# Mutating a minibinder against exopolyphosphatase

A methionine at the end of a helix marks this site on exopolyphosphatase from Pseudomonadota, where nonpolar side chains lie among many acidic ones.

Target sequence, possibly a single domain: MNAIQTAYDAIRANLSDSTLITLLHIGDESTAVATSNTDDALIAQQLTVGAVNIARTYFRHNPPTPDEMETAIMVVEDEVIRISPAVNRASQLFTTDPNIAELAQLAGLPLQSETQMSLESVERMFDRLAAVMMGRPAASEGIPADNEFAARLLILREFMHHLQFSAITVVAETMRMSGYADKR

Starting 64-residue binder: MDADEIIKGLGRREFFRFLAIAQEYLATGYMSEEDREFVKEFKKEYKKNPPFDYRVVKYLLKQI

This is the structural model for those sequences.
């Protein structure tokens, strides 16, 4: 939560006081969601799905099979539905997650201080993943041949779709001073 | 509203069932009569109310 509060404060500094914010971070074992409410307090939620644990638990094949993907989608969907009452539907969605920044670059968007990635771009990435699931080489579709990428894309897509976020704004994580070296 | 309302007629289960049928057909050349009926209805519903213009779906429908 403290890292999410720091990210929230940094994003808030560049926005009007009335802007409602939801912050997303897709971690290895869990996903963190923080949203502002009418009292300016952050409401934090944690989904028990992350890129590593979904891939490890549900994806026996690389790429995942259609059945494996369906099962993982249902698990992620259940978690998103569970936390959905705590997420303000009028808020704008942000992330400082470098792995989501990587997704934006793969979608053809430049990495800059703020980059908006539409749900349409996320759906096109999912279409590329589905093509790989059907036998096309991952290199020919321009996406990583790894199941953690597939799981991260899945979690992002389900979160945005279910909560009706049409876009996510990727903010460059230039204020990380903790010494963490996650460059992806 | 749940995940299936935007993809009415074609939910996630229908999408992945379609992928599974196509995968088996491309690998073996076989498609049961039940699966042929599913693909026929899938094509009809997808044309009427596509959740997204998936390139993979258009490609697969030409192959099967």
């Amino acid at each position: 939560m403290n890292a999410i509060q720091t990210a929230y404060d940094a994003i808030r500094a560049n926005l009007s006081d009335s802007t409602l914010i939801t912050l997303l971070h897709i971690g290895d074992e869990s996903t963190a969601v923080a949203t502002s409410n009418t009292d300016d307090a952050l409401i934090a939620q944690q989904l028990t799905v992350g890129a590593v644990n979904i891939a490890r638990t549900y994806f026996r094949h690389n790429p995942p099979t259609p059945d494996e993907m369906e099962t993982a989608i249902m698990v992620v969907e259940d978690e998103v539905i569970r936390i959905s009452p705590a997420v303000n539907r009028a808020s704008q969605l942000f992330t400082t997650d470098p792995n989501i920044a990587e997704l934006a670059q793969l979608a053809g968007l430049p990495l800059q201080s703020e980059t908006q990635m539409s749900l349409e771009s996320v759906e096109r990435m999912f279409d590329r993943l589905a093509a790989v699931m059907m036998g096309r080489p991952a290199a020919s579709e321009g996406i990583p041949a790894d199941n953690e990428f597939a799981a991260r894309l899945l979690i992002l897509r389900e979160f945005m779709h279910h909560l009706q976020f049409s876009a996510i704004t990727v903010v460059a994580e230039t204020m990380r001073m903790s010494g963490y070296a996650d460059k992806r | 509203m749940d995940a299936d309302e935007i993809i009415k007629g074609l939910g996630r289960r229908e999408f992945f069932r379609f992928l599974a049928i196509a995968q088996e057909y491309l690998a073996t050349g076989y498609m049961s009569e039940e699966d042929r009926e599913f693909v026929k209805e899938f094509k009809k519903e997808y044309k009427k109310n596509p959740p997204f213009d998936y390139r993979v779906v258009k490609y697969l429908l030409k192959q099967i």

All structures and outcomes here are computed predictions, untested by experiment. Each design mutates the incumbent, the best binder so far, and replaces it only by ranking higher.

## L19V

Problem: Would L19V make the binder better?

Solution: Probably not; it looks worse. L19, in binder helix 2, rests against target P66 and M134. Valine may be too short to reach both, though the variant cannot be placed reliably.

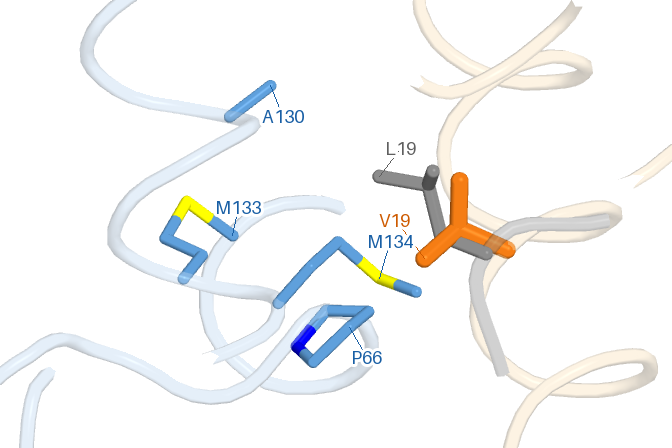
L19V near target P66 and M134, with the old side chain gray, the new one orange and target residues blue. Here and below, any dashes link polar atoms that lie close in one sampled model; the discussion ignores those that don't recur across predictions.

## Q23M

Problem: Is Q23M likely to gain or lose affinity?

Solution: It is likely to lose affinity. Q23, in binder helix 2, touches target P66 and M134 and hydrogen-bonds to the backbone of M133. Methionine lacks the amide for that bond, which may explain its uncertain placement.

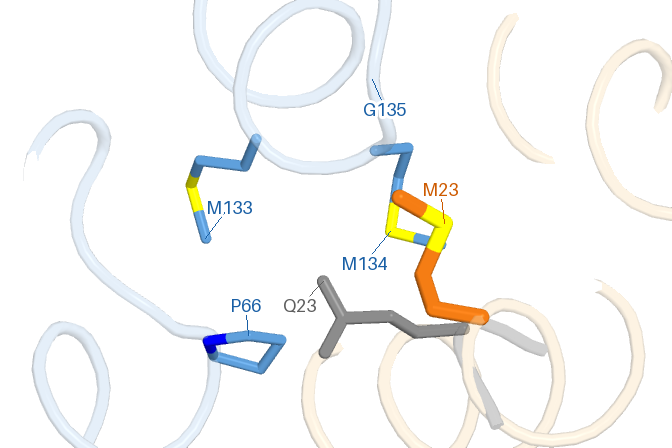
Q23M laid onto the incumbent's pose, near target P66, M133 and M134.

## L19Y

Problem: What would you expect from L19Y?

Solution: Expect weaker binding, probably. No dependable binding mode emerges. Tyrosine's ring may be too bulky for leucine's place beside target P66 and M134.

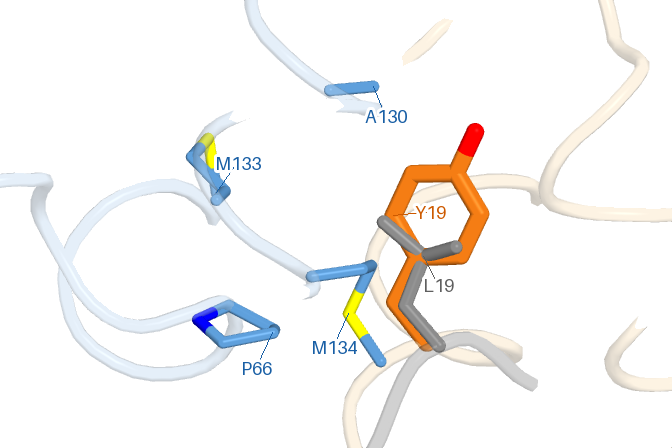
L19Y near target P66, A130 and M134.

## L19I

Problem: Tag L19I as better, worse or a tie.

Solution: Worse, by prediction. Isoleucine matches leucine in size, yet the binder's position becomes uncertain. Branching next to the backbone may spoil the fit against target P66 and M134.

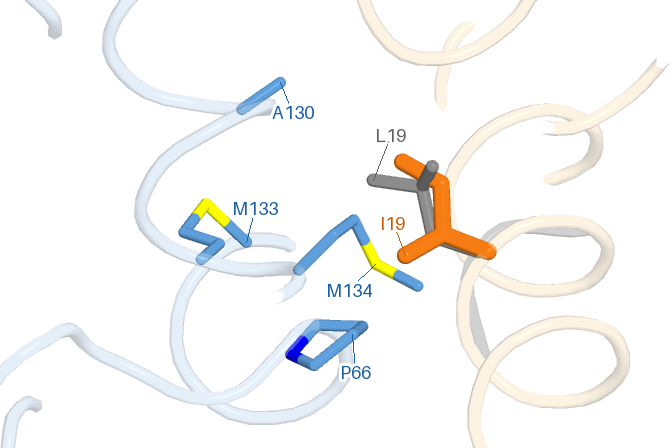
L19I laid onto the incumbent's pose, near target P66 and M134.

## F16R

Problem: Classify F16R as affinity-enhancing, affinity-reducing or neutral.

Solution: It is predicted to be affinity-reducing. F16, in binder helix 2, lies against target P66, M69, E70, I73, F126 and M133. The variant's contacts are unresolved, but this mostly nonpolar patch probably resists burying a charge.

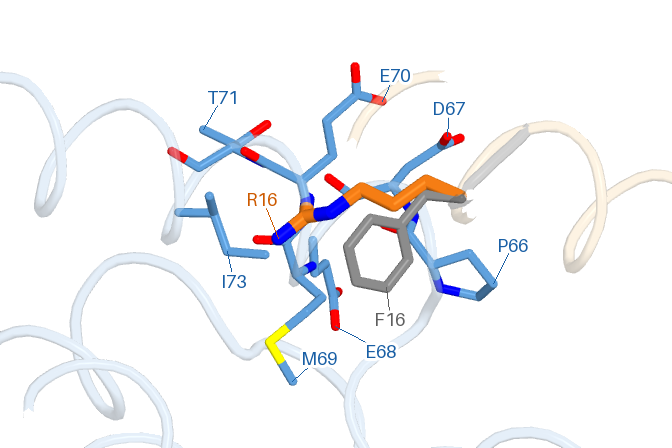
F16R laid onto the incumbent's pose, near target P66, M69, E70 and I73.

## L19F

Problem: Would L19F improve the binder?

Solution: Probably not; it ranks lower. Leucine's contacts with target P66 and M134 again give way to an uncertain complex. Phenylalanine has no hydroxyl, so shape seems the likelier difficulty for both aromatic replacements.

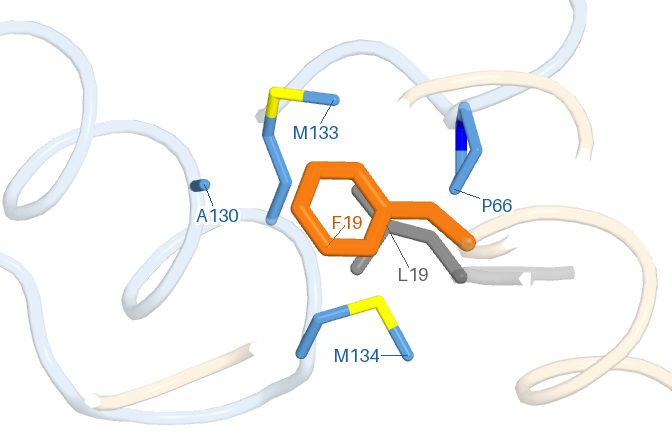
L19F near target P66, M133 and M134.

## R13N and F15Y

Problem: Assess whether R13N with F15Y gains or loses affinity.

Solution: The pair likely loses affinity. In binder helix 2, R13 leans on target M74 and F15 grazes target A130. Asparagine shortens one side chain and tyrosine adds a hydroxyl to the other. The resulting arrangement is unclear, and neither mutation can be blamed alone.

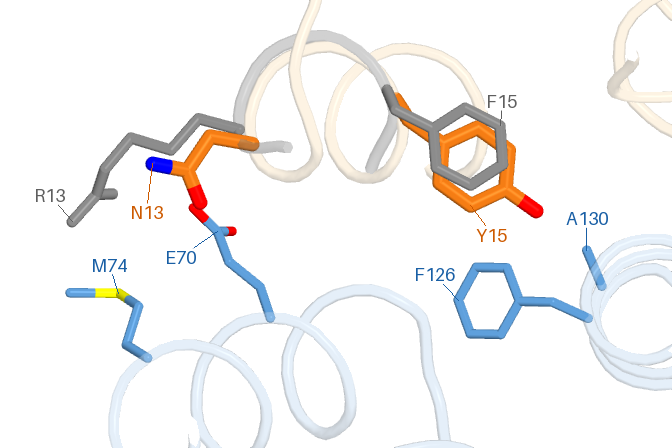
R13N and F15Y laid onto the incumbent's pose, near target M74, F126 and A130.

## R13L

Problem: What should happen to binding with R13L?

Solution: Expect it to weaken. Leucine might seem suited to target M74, but the variant finds no convincing placement. Arginine's reach, or its charge near an acidic surface, may matter.

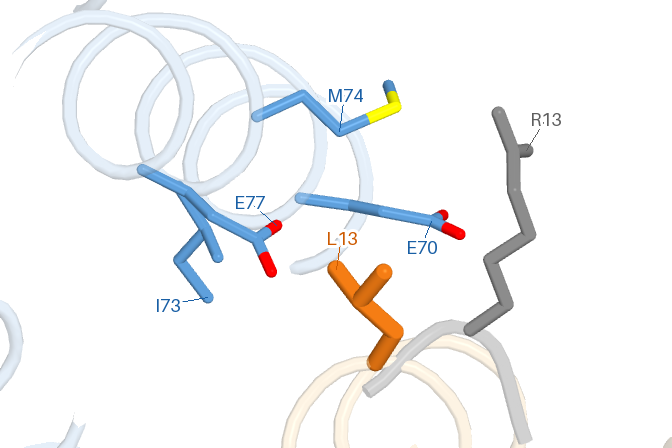
R13L near target E70, M74 and E77.

## A20G and R55F

Problem: Is A20G with R55F better, worse or a tie?

Solution: Worse, as modelled. A20, in binder helix 2, brushes target P66. R55, in binder helix 4, forms a salt bridge with target E141 and a backbone hydrogen bond to target D127. Glycine may loosen its helix, and phenylalanine cannot keep the bridge, but the complex is uncertain and these effects cannot be separated.

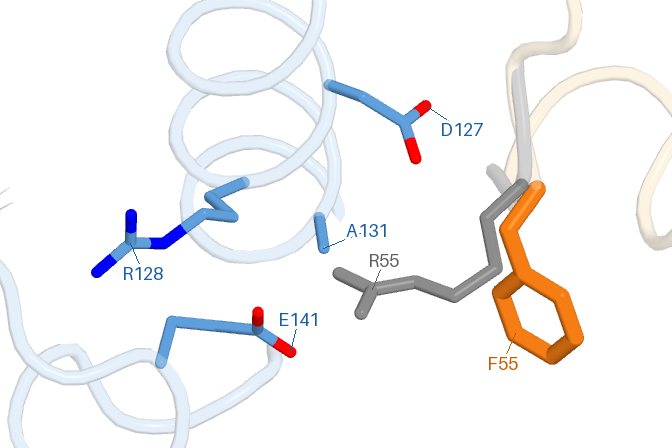
R55F near target D127, R128 and E141.

## R13P

Problem: Does R13P enhance affinity, reduce it or leave it alone?

Solution: It probably reduces it. Proline removes the long side chain lying on target M74 and may also distort binder helix 2. Where this variant sits is unclear.

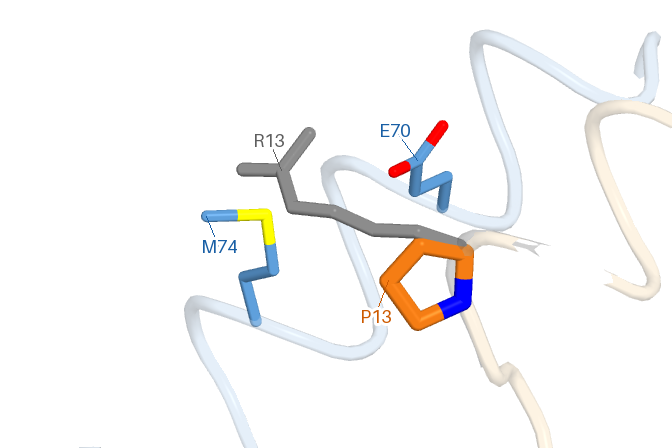
R13P laid onto the incumbent's pose, near target E70 and M74.

## R12S

Problem: Would R12S make the binder better?

Solution: Probably, yes, and it becomes the incumbent. R12, in binder helix 2, forms salt bridges with target E77 and E158 but sits near the target's positive R157. Serine keeps a contact with target I73 and hydrogen-bonds to E158. Relief from repulsion plausibly outweighs the lost bridges.

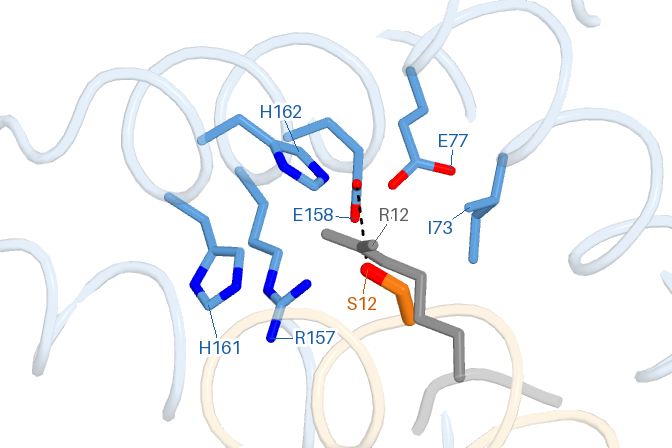
R12S near target I73, E77, R157 and E158.

## Y54W

Problem: Assess whether Y54W gains or loses affinity.

Solution: Likely neither; affinity probably holds, and the incumbent stays. Y54, in a binder loop, hydrogen-bonds to target E123 and rests on D127, whereas tryptophan only skims both. New contacts may compensate: binder R13, R17 and V56 meet target I73, E70 and A131, respectively.

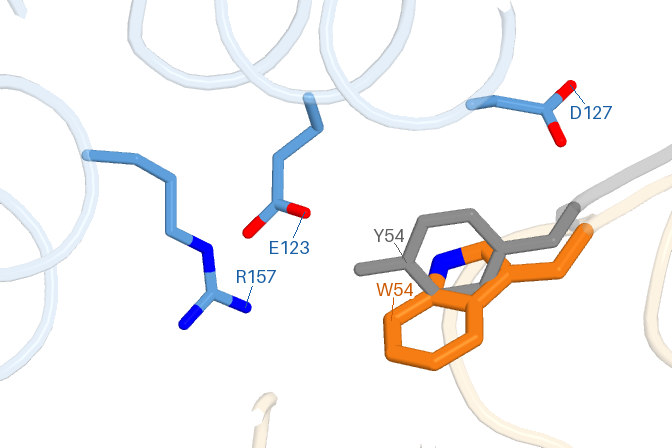
Y54W near target E123, D127 and R157.

## I7R

Problem: What would you expect from I7R?

Solution: Expect roughly unchanged binding, so the incumbent stays. At this position in binder helix 1, neither side chain makes lasting contact with the target.

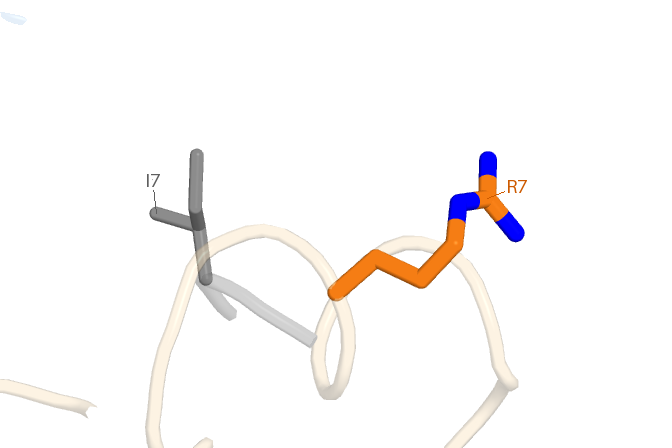
I7R with the old binder laid onto the new pose and no target residue close enough to draw.

## A22M

Problem: Tag A22M as better, worse or a tie.

Solution: Better, by prediction, and it joins R12S in the incumbent. From binder helix 2, alanine and methionine alike only graze target M134, so the contacts do not explain the gain.

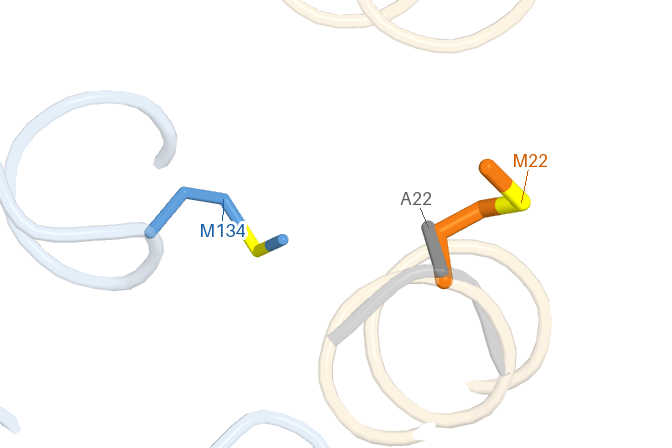
A22M near target M134.

## V56T

Problem: Classify V56T as affinity-enhancing, affinity-reducing or neutral.

Solution: Affinity-reducing, as computed. V56, in binder helix 4, touches target A130 and hydrogen-bonds through its backbone to target D127. Threonine keeps both interactions and adds hydrogen bonds to D127's side chain and backbone. These may not repay the cost of stripping water from its hydroxyl.

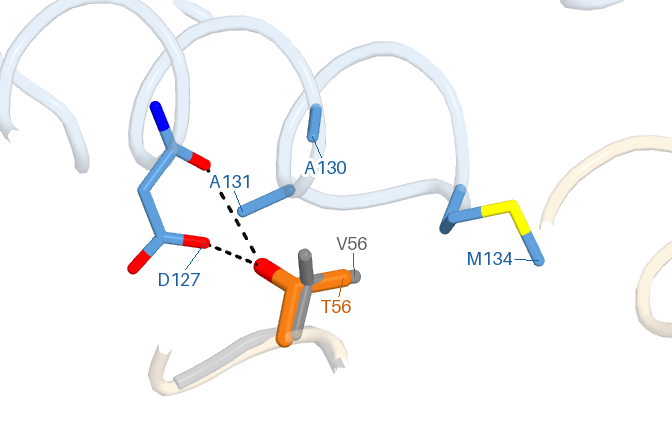
V56T near target D127 and A130.

## I7R and R17V

Problem: Would I7R with R17V improve the binder?

Solution: Probably, yes, and both enter the incumbent. Binder position 7 still has no stable partner on the target, while position 17, in helix 2, brushes target E70 before and after. The contacts offer no explanation. The earlier I7R tie points toward R17V, but that mutation is not tested alone.

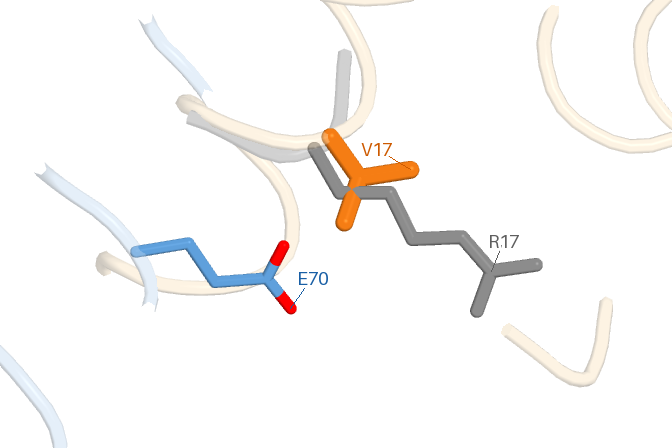
R17V near target E70.

## Y54W on the current incumbent

Problem: Is Y54W now likely to gain or lose affinity?

Solution: It is likely to lose affinity. Binder Y54 now hydrogen-bonds to target R157 as well as E123, and tryptophan retains only the packing against D127. Binder F16 and F52 also lose touch with target E70 and R124, respectively. With more to lose and no compensating contacts, the once neutral mutation seems to become costly.

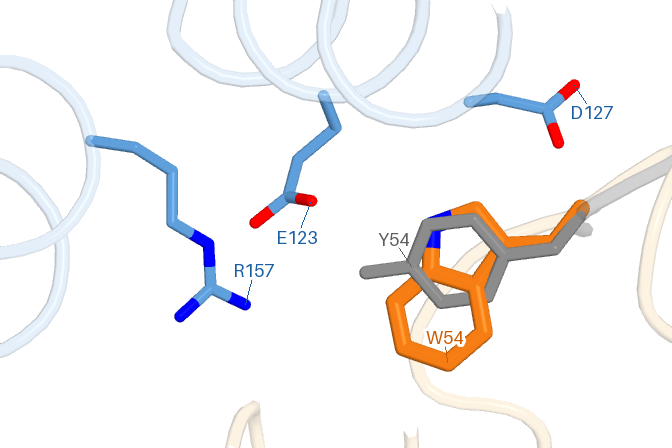
Y54W beside target E123, D127 and R157.

## F16L

Problem: What would you expect from F16L?

Solution: Expect stronger binding, probably; the mutation is kept. Leucine holds on to target M69, E70 and I73 while giving up P66, F126 and M133. Fewer contacts do not explain a gain, though a smaller nonpolar side chain might let binder helix 2 settle more comfortably.

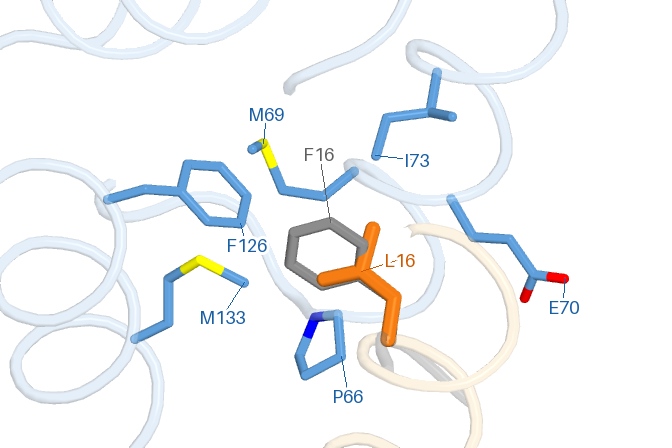
F16L near target P66, M69, E70, I73, F126 and M133.

## R12S, A22M, I7R, R17V and F16L together

The best design carries these five mutations. It ranks far above the start, and its interface is predicted with confidence.

Its sequence: MDADEIRKGLGSREFLVFLAIMQEYLATGYMSEEDREFVKEFKKEYKKNPPFDYRVVKYLLKQI

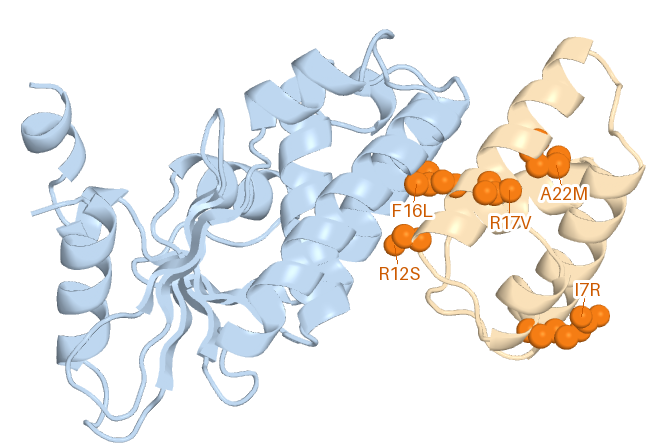
The final complex, with the target pale blue, the binder pale orange and the mutated side chains as orange spheres.

## What this target wants

The predictions favor a binder whose helix 2 presents closely fitting nonpolar side chains. Binder L16 meets target M69, E70 and I73, binder F15 meets target F126 and A130, and binder L19 meets target P66 and M134. Along the same helix, they favor a small polar residue at 12 for target R157 and E158, arginine at 13 against target M74, and glutamine at 23 for the backbone of target M133.

The binder's loop and helix 4 complete the modelled interface. F52 lies on target E120, E123 and R124, Y54 offers its hydroxyl to target E123 and R157, and R55 pairs with target E141. The binder's nonpolar V56 and L60 cover target A130 and M134, respectively. Binder M22, and R7 together with V17, are also favored, for reasons the contacts do not reveal.

On the binder, the predictions argue against arginine at 12 or 16; asparagine, leucine or proline at 13; β-branched or aromatic residues at 19; methionine at 23; tryptophan at 54; and threonine at 56, despite its extra hydrogen bonds.